# A nanobody against the helical face of FtsK

The surface this nanobody covers on the Bacillus DNA translocase FtsK (SpoIIIE) is mainly a helix and the loop that follows it, with arginines toward one end and glutamates toward the other. Every structure and outcome described here is computed, and none rests on a binding measurement.

Target sequence: MKKYEISFIVFLRRRTMEEKIKEYVDRIYEPVKEWVITRKIISTTMLQRRFRIGYTRAARIINRLEENNIIEPREGRGPRKVLANK

Starting nanobody: QVQLVESGGGLVQAGGSLRLSCAASGSIFGRSRFGWYRQAPGKERELVAAINSTGRTHYADSVKGRFTISRDNAKNTVYLQMNSLKPEDTAVYYCNFRLFKYGGSSVSRVSYWGKGTPVTVSS

Folding the sequences together gives this model.
């Protein structure tokens, strides 16, 4: 197999994974974010109750909020501090 | 597994500058986020600055305008440019690297910490 062919195959796999990760943004992410920025603290349970969603969906949204510096990055569990500015 | 190599700490006079670096290597997949934390003796560890893979940043109020976080995605390296240093900035600075996984039925984030690099700002 030629070097270019191997590199091209690896490149396509990386792009596909990145596209899947990008496309995995929840449809309610923006409404959730808009509500979260009005809070001082947030938790998975608060999202579940407020938006009537399951744990896994709430956890995904929490992770995206953390990734985007909207909420405090924390080790372990517990309430997360909302980061007021950008 | 991901390994973090920190550098750039040391002793500096008030008003001076330092640049911290932290390189992440190993099995890196998905979206990621770097953070710099610091801990002074007798105090809790606090977030200083953070940057995600698309360049979105956050700064603690105490360092805004003086510190700049940046990253090189190709090298998986984060930098903290610390200017106009004050004695109050004296602390051990820790690099934090987080990976985020959003696929399938699993939801996870994995966190890695550096050993810390001491920064001392003398008056």
């Amino acid at each position: 197999m030629k070097k270019y062919e191997i590199s091209f195959i690896v490149f396509l796999r990386r792009r596909t994974m990145e596209e899947k990760i990008k496309e995995y943004v929840d449809r309610i992410y923006e409404p959730v974010k808009e509500w979260v920025i009005t809070r001082k603290i947030i938790s998975t349970t608060m999202l579940q109750r407020r938006f009537r969603i399951g744990y896994t969906r709430a956890a995904r949204i929490i992770n995206r909020l953390e990734e985007n510096n909207i909420i405090e990055p924390r080790e372990g569990r517990g309430p997360r501090k909302v980061l007021a500015n950008k | 597994q991901v390994q973090l190599v920190e550098s750039g700490g040391g002793l500096v006079q008030a008003g001076g500058s330092l640049r911290l670096s932290c390189a992440a290597s190993g099995s890196i997949f998905g979206r990621s986020r770097f953070g710099w934390y610091r801990q002074a003796p007798g105090k809790e560890r606090e977030l200083v600055a953070a940057i995600n893979s698309t360049g979105r940043t956050h700064y603690a109020d105490s360092v805004k305008g003086r510190f700049t976080i940046s990253r090189d995605n190709a090298k998986n390296t984060v930098y903290l440019q610390m200017n106009s240093l004050k004695p109050e900035d004296t602390a051990v600075y820790y690099c934090n690297f987080r990976l985020f996984k959003y696929g399938g039925s699993s939801v996870s984030r994995v966190s890695y910490w550096g050993k810390g690099t001491p920064v001392t700002v003398s008056s």

Numbering runs sequentially along each chain, not by an antibody scheme. All mutations are in the binder, and each trial starts from the running best.

## CDR3 on the central helix

Trial 1 combines I51Y, Y59A and F100L. Binder F100 lies against target N63, E66 and E67, while I51 grazes target N69 and Y59 makes no lasting contact. Predicted affinity is far lower. No reliable binding mode emerges, and the loss cannot be assigned to any one mutation.

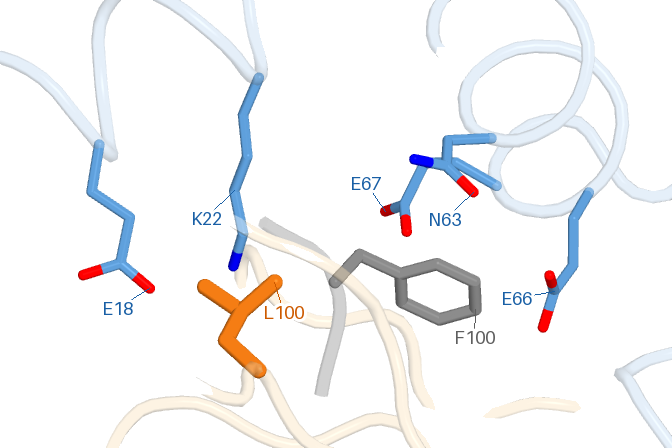
F100L among target E18, K22, N63, E66 and E67, with the old side chain gray, the new one orange and target residues blue. The close-ups each come from a single predicted structure, whose polar contacts are dashed; some don't hold up in repeat predictions, and the text doesn't count them.

Trial 2 replaces the same ring with a charged chain through F100R alone. This is predicted to be severely damaging. The binder has no dependable placement, suggesting that a positive charge cannot stand in for the ring, even beside glutamates.

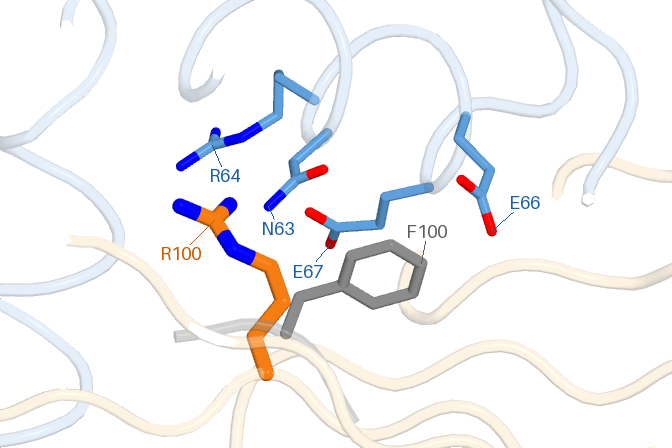
F100R laid onto the earlier pose, with target N63, R64, E66 and E67.

Trial 3, F100Y, adds a hydroxyl to that ring. Predicted affinity is higher, and the variant becomes the running best. Tyrosine keeps the ring's contacts and hydrogen-bonds to target E66, while binder L47 now meets target L83. The gain probably comes from adding a polar bond without giving up packing.

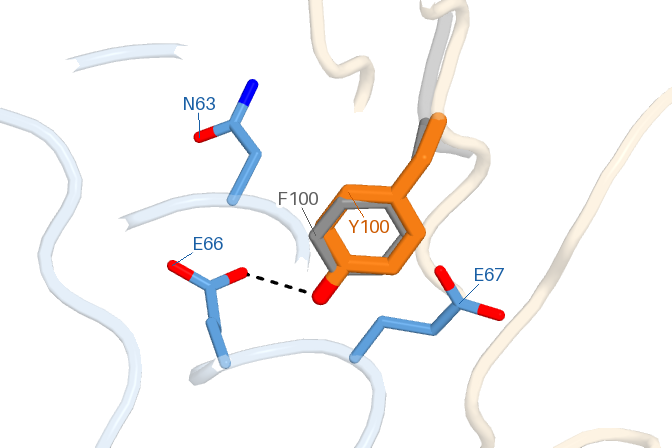
F100Y beside target N63, E66 and E67.

## CDR2 and its neighbors at the helix end

Trial 4 makes R56I. The arginine rests on target N68, bonds through its backbone to N69 and sits near the positive target K33. The mutation is predicted to be advantageous and is carried forward. Isoleucine preserves both asparagine contacts, so relief of charge repulsion is the likely benefit.

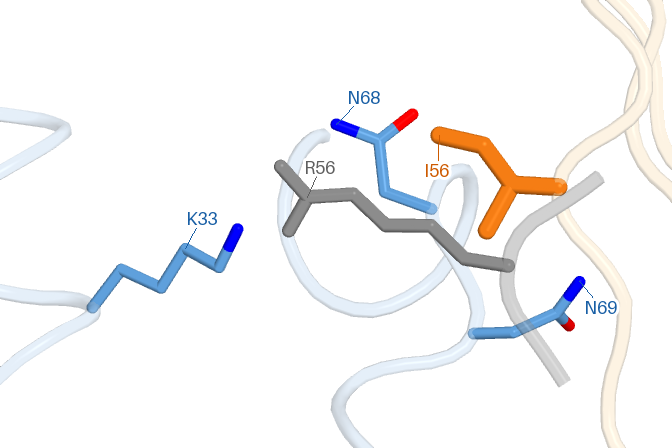
R56I with target K33, N68 and N69.

Trial 5 joins I28A, I51G and Y100W. Neither isoleucine engages the target appreciably, whereas Y100 covers the helix and bonds to target E66. Predicted affinity is lower. The binder shifts, and tryptophan touches only target N63. Its bulk may be responsible, although trimming the isoleucines could also unsettle the loops.

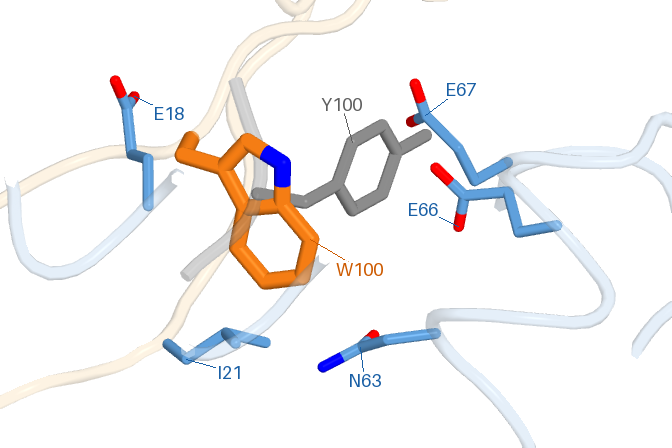
Y100W with target E18, I21, N63, E66 and E67.

In trial 6, I51L, I56T and G103S alter residues that respectively skim target N69, lean on N68 and brush R60. The set is predicted to be damaging. Threonine keeps the backbone bond to N69 but loses the N68 contact, and the other positions stay marginal. This trial does not separate their effects.

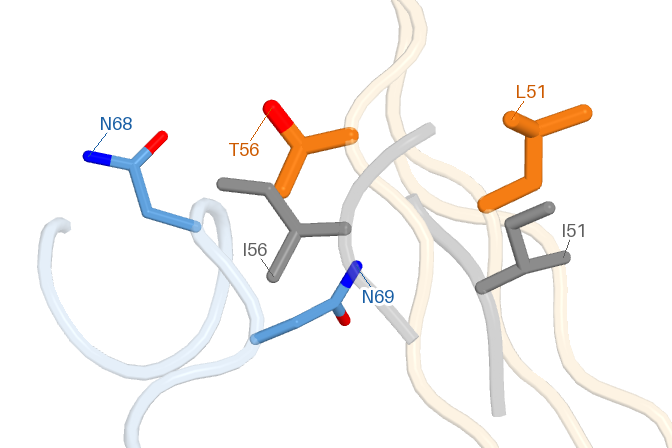
I56T and I51L near target N68 and N69.

## The rim of the interface

Trial 7 introduces S32N in CDR1, where serine only grazes target E67. The change is predicted to be tolerated, and the running best stands. Asparagine is just as peripheral, which probably explains the indifference.

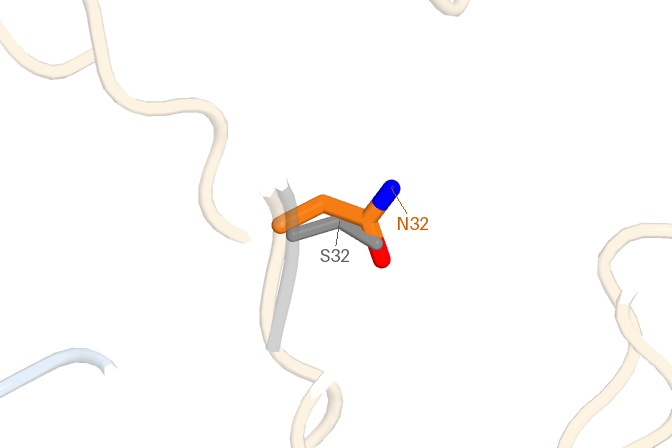
S32N, with no target residue close enough to draw.

Trial 8, T54E, puts an acid at a CDR2 position with no steady partner. Predicted affinity is essentially unchanged, and the mutation is not kept. Glutamate finds no partner either.

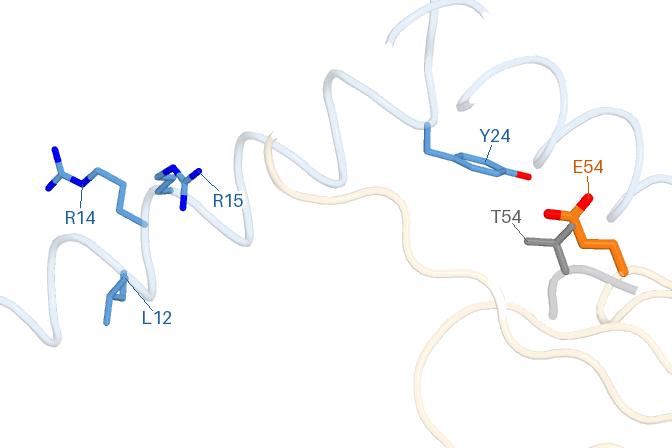
T54E with target L12, R14, R15 and Y24.

Trial 9 returns to the serine near target E67 with S32K. Here predicted affinity is lower. Lysine forms no stable contact, and binder V107 loses touch with target A59. A nearby acid does not guarantee a salt bridge, but the cause of the decline is unclear.

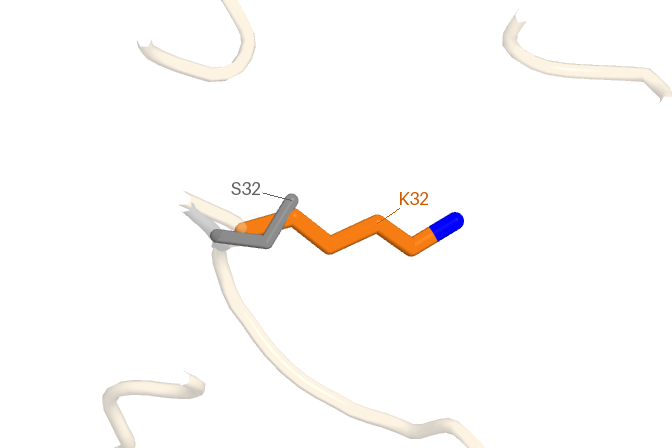
S32K, with no target residue within drawing range.

Trial 10 makes S106N at a CDR3 serine that brushes target R60. The substitution is predicted to be neutral and is set aside. Asparagine makes the same glancing contact.

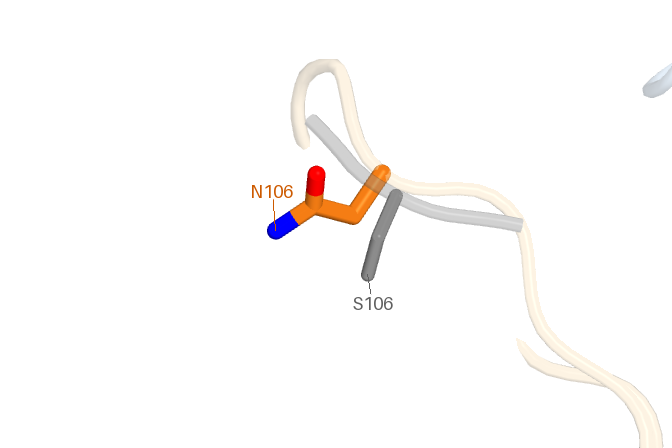
S106N, with no target residue near enough to show.

## Where the helix meets the loop

Trial 11, A50Y, enlarges a residue that scarcely reaches target N69. Predicted affinity is much lower. Tyrosine contacts target N69 and P73, but binder R33 loses its bond to N69, and binder L47 and I56 part from target L83 and N68. The ring seems to wedge established contacts apart.

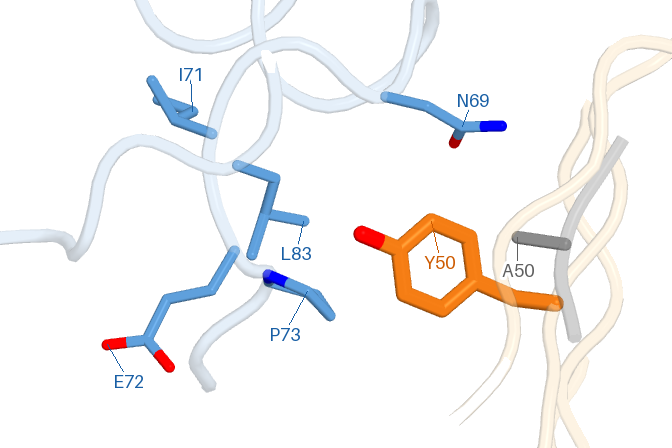
A50Y with target N69, I71, E72, P73 and L83.

Trial 12 combines N52Q, T57Y and Y100W. Binder N52 hydrogen-bonds to target N68 and the E67 backbone, T57 skims target N69, and Y100 sits on the helix. Together they are predicted to be highly damaging. No convincing complex results. All three enlarge a side chain, so crowding is plausible, though no single culprit is isolated.

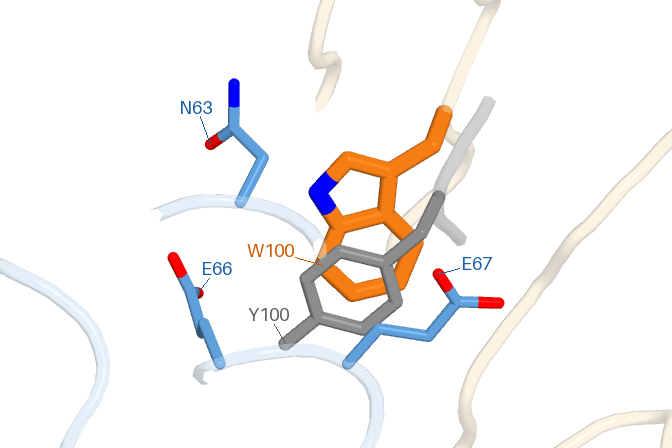
Y100W beside target N63, E66 and E67.

Trial 13, Y100S, keeps a hydroxyl but removes the ring spanning target N63, E66 and E67. Predicted affinity is far lower. Serine hardly reaches N63, and binder Y102 loses its bond to that residue's backbone. The hydroxyl apparently needs the ring to position it and supply the packing.

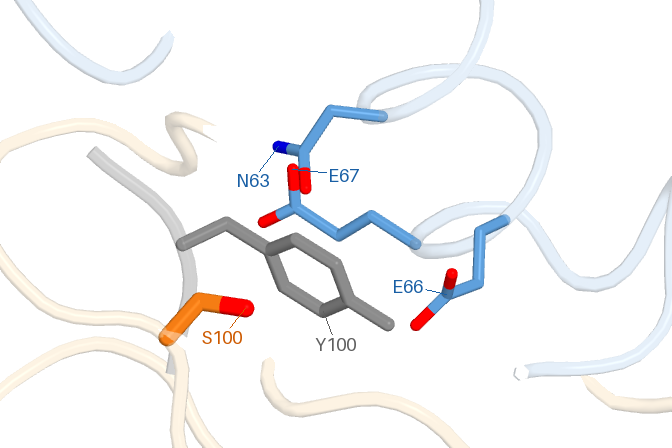
Y100S with target N63, E66 and E67.

Trial 14 makes H58W, where histidine lies against target N69 and L83. The larger ring is predicted to be tolerated but is not adopted. It touches the same residues, suggesting room for extra bulk but no reward for it.

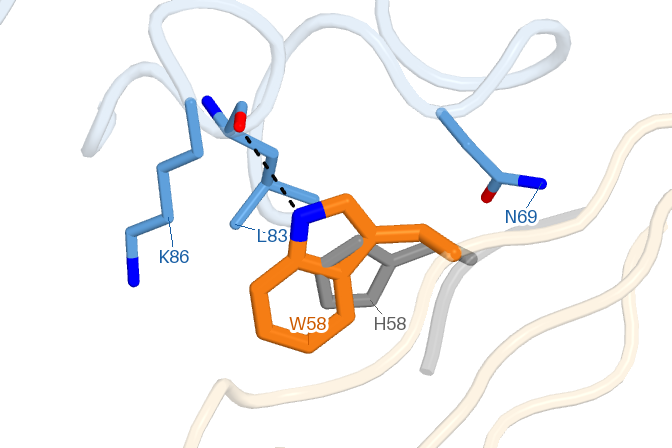
H58W with target N69, L83 and K86.

## The returning strand of CDR3

Trial 15 brings together G104A, V107T and R109V. The G104 backbone bonds to target R60, and V107 contacts target T56, A59 and R60. Binder R109 forms a salt bridge with target E66, bonds to N63 and the R74 and G76 backbones, and lies near target R80.

Predicted affinity is higher, and all three mutations enter the running best. Binder A104 retains the R60 bond, and G103 adds another. Binder T107 stays on A59 and R60 and gains a hydrogen bond to N63, against which V109 now rests. The new bonds and reduced repulsion from R80 may outweigh the arginine's lost interactions, but the credit belongs to the set.

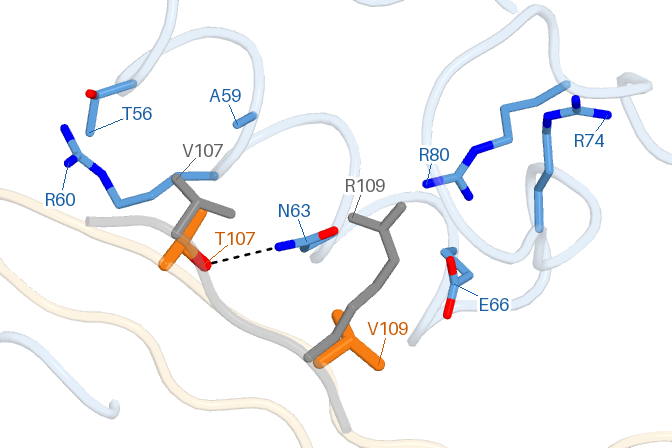
V107T and R109V with target T56, A59, R60, N63, E66, R74 and R80.

Trial 16, S111Y, replaces a serine that hydrogen-bonds to target E75. The mutation is predicted to be damaging. Tyrosine merely leans on E75, and binder W113 bonds to it instead, apparently an inadequate substitute.

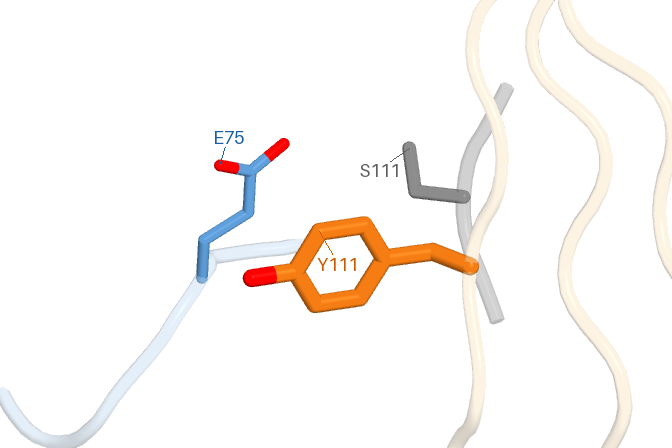
S111Y beside target E75.

## Contacts along the target's asparagines

Trial 17 makes Y100L, exchanging the ring on target N63, E66 and E67 for a branched aliphatic chain. Predicted affinity is much lower. Leucine reaches N63 and E67 but not E66, and binder G103 and T107 lose contacts with target R60. Hydrophobicity alone seems insufficient, and the ring may also help position the loop.

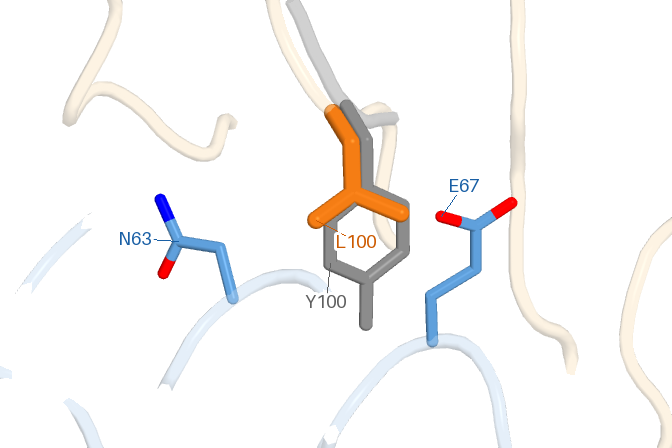
Y100L with target N63 and E67, the old binder laid onto the new pose.

Trial 18 applies I56T alone to the isoleucine resting on target N68. It is predicted to be tolerated, and the running best retains isoleucine. Threonine loses that contact but keeps the backbone bond to target N69. This supports charge removal as the benefit in trial 4. It also points toward I51L, G103S or the combination in trial 6, although CDR3 has since changed.

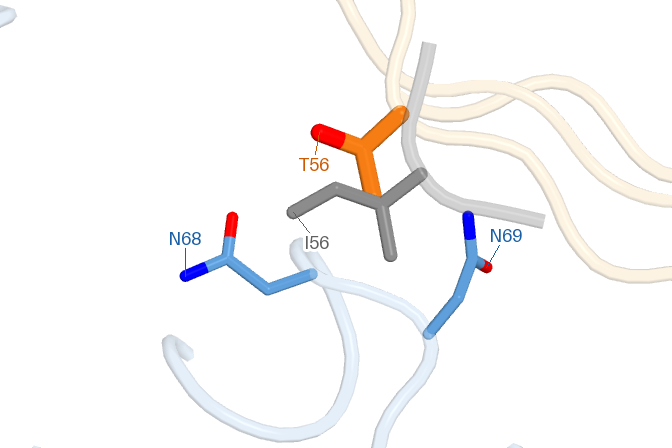
I56T with target N68 and N69.

Trial 19, H58D, puts a short acid in place of the ring against target N69 and L83. This is predicted to be severely damaging. No trustworthy pose remains. Since histidine and tryptophan both serve here, the position probably needs a broad packing surface that a small carboxylate cannot offer.

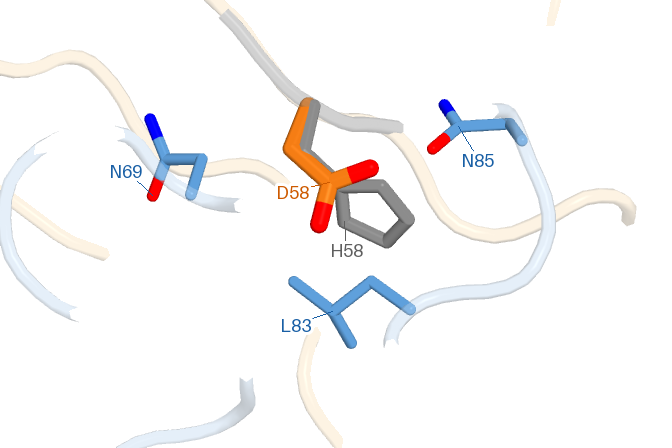
H58D laid onto the earlier pose, with target N69, L83 and N85.

## The interface as a whole

The best design comes from trial 15 and carries R56I, F100Y, G104A, V107T and R109V. Its predicted affinity is far higher than that of the starting nanobody, with moderate confidence in the modelled interface.

Final sequence: QVQLVESGGGLVQAGGSLRLSCAASGSIFGRSRFGWYRQAPGKERELVAAINSTGITHYADSVKGRFTISRDNAKNTVYLQMNSLKPEDTAVYYCNFRLYKYGASSTSVVSYWGKGTPVTVSS

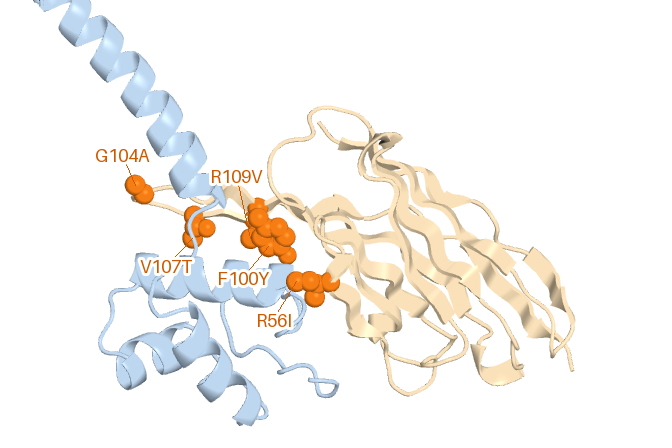
The whole complex, with the target pale blue, the binder pale orange and side chains that differ from the start as orange spheres.

The predictions favor tyrosine at binder position 100, lying across target N63, E66 and E67 and bonding to E66. They also favor a ring at 58 against target N69 and L83, an uncharged residue at 56, a small one at 50, and serine over tyrosine at 111. Binder A104, T107 and V109 are favored as a group around target R60 and N63. Binder R31, R33, N52, R98 and Y102 supply further polar contacts, though none is tested alone.

The changes predicted to be worth avoiding are loss of the ring at 100, an acid at 58, bulk at 50, and arginine at 56 or lysine at 32. The substitutions tried at rim positions 32, 54 and 106 bring no predicted gain.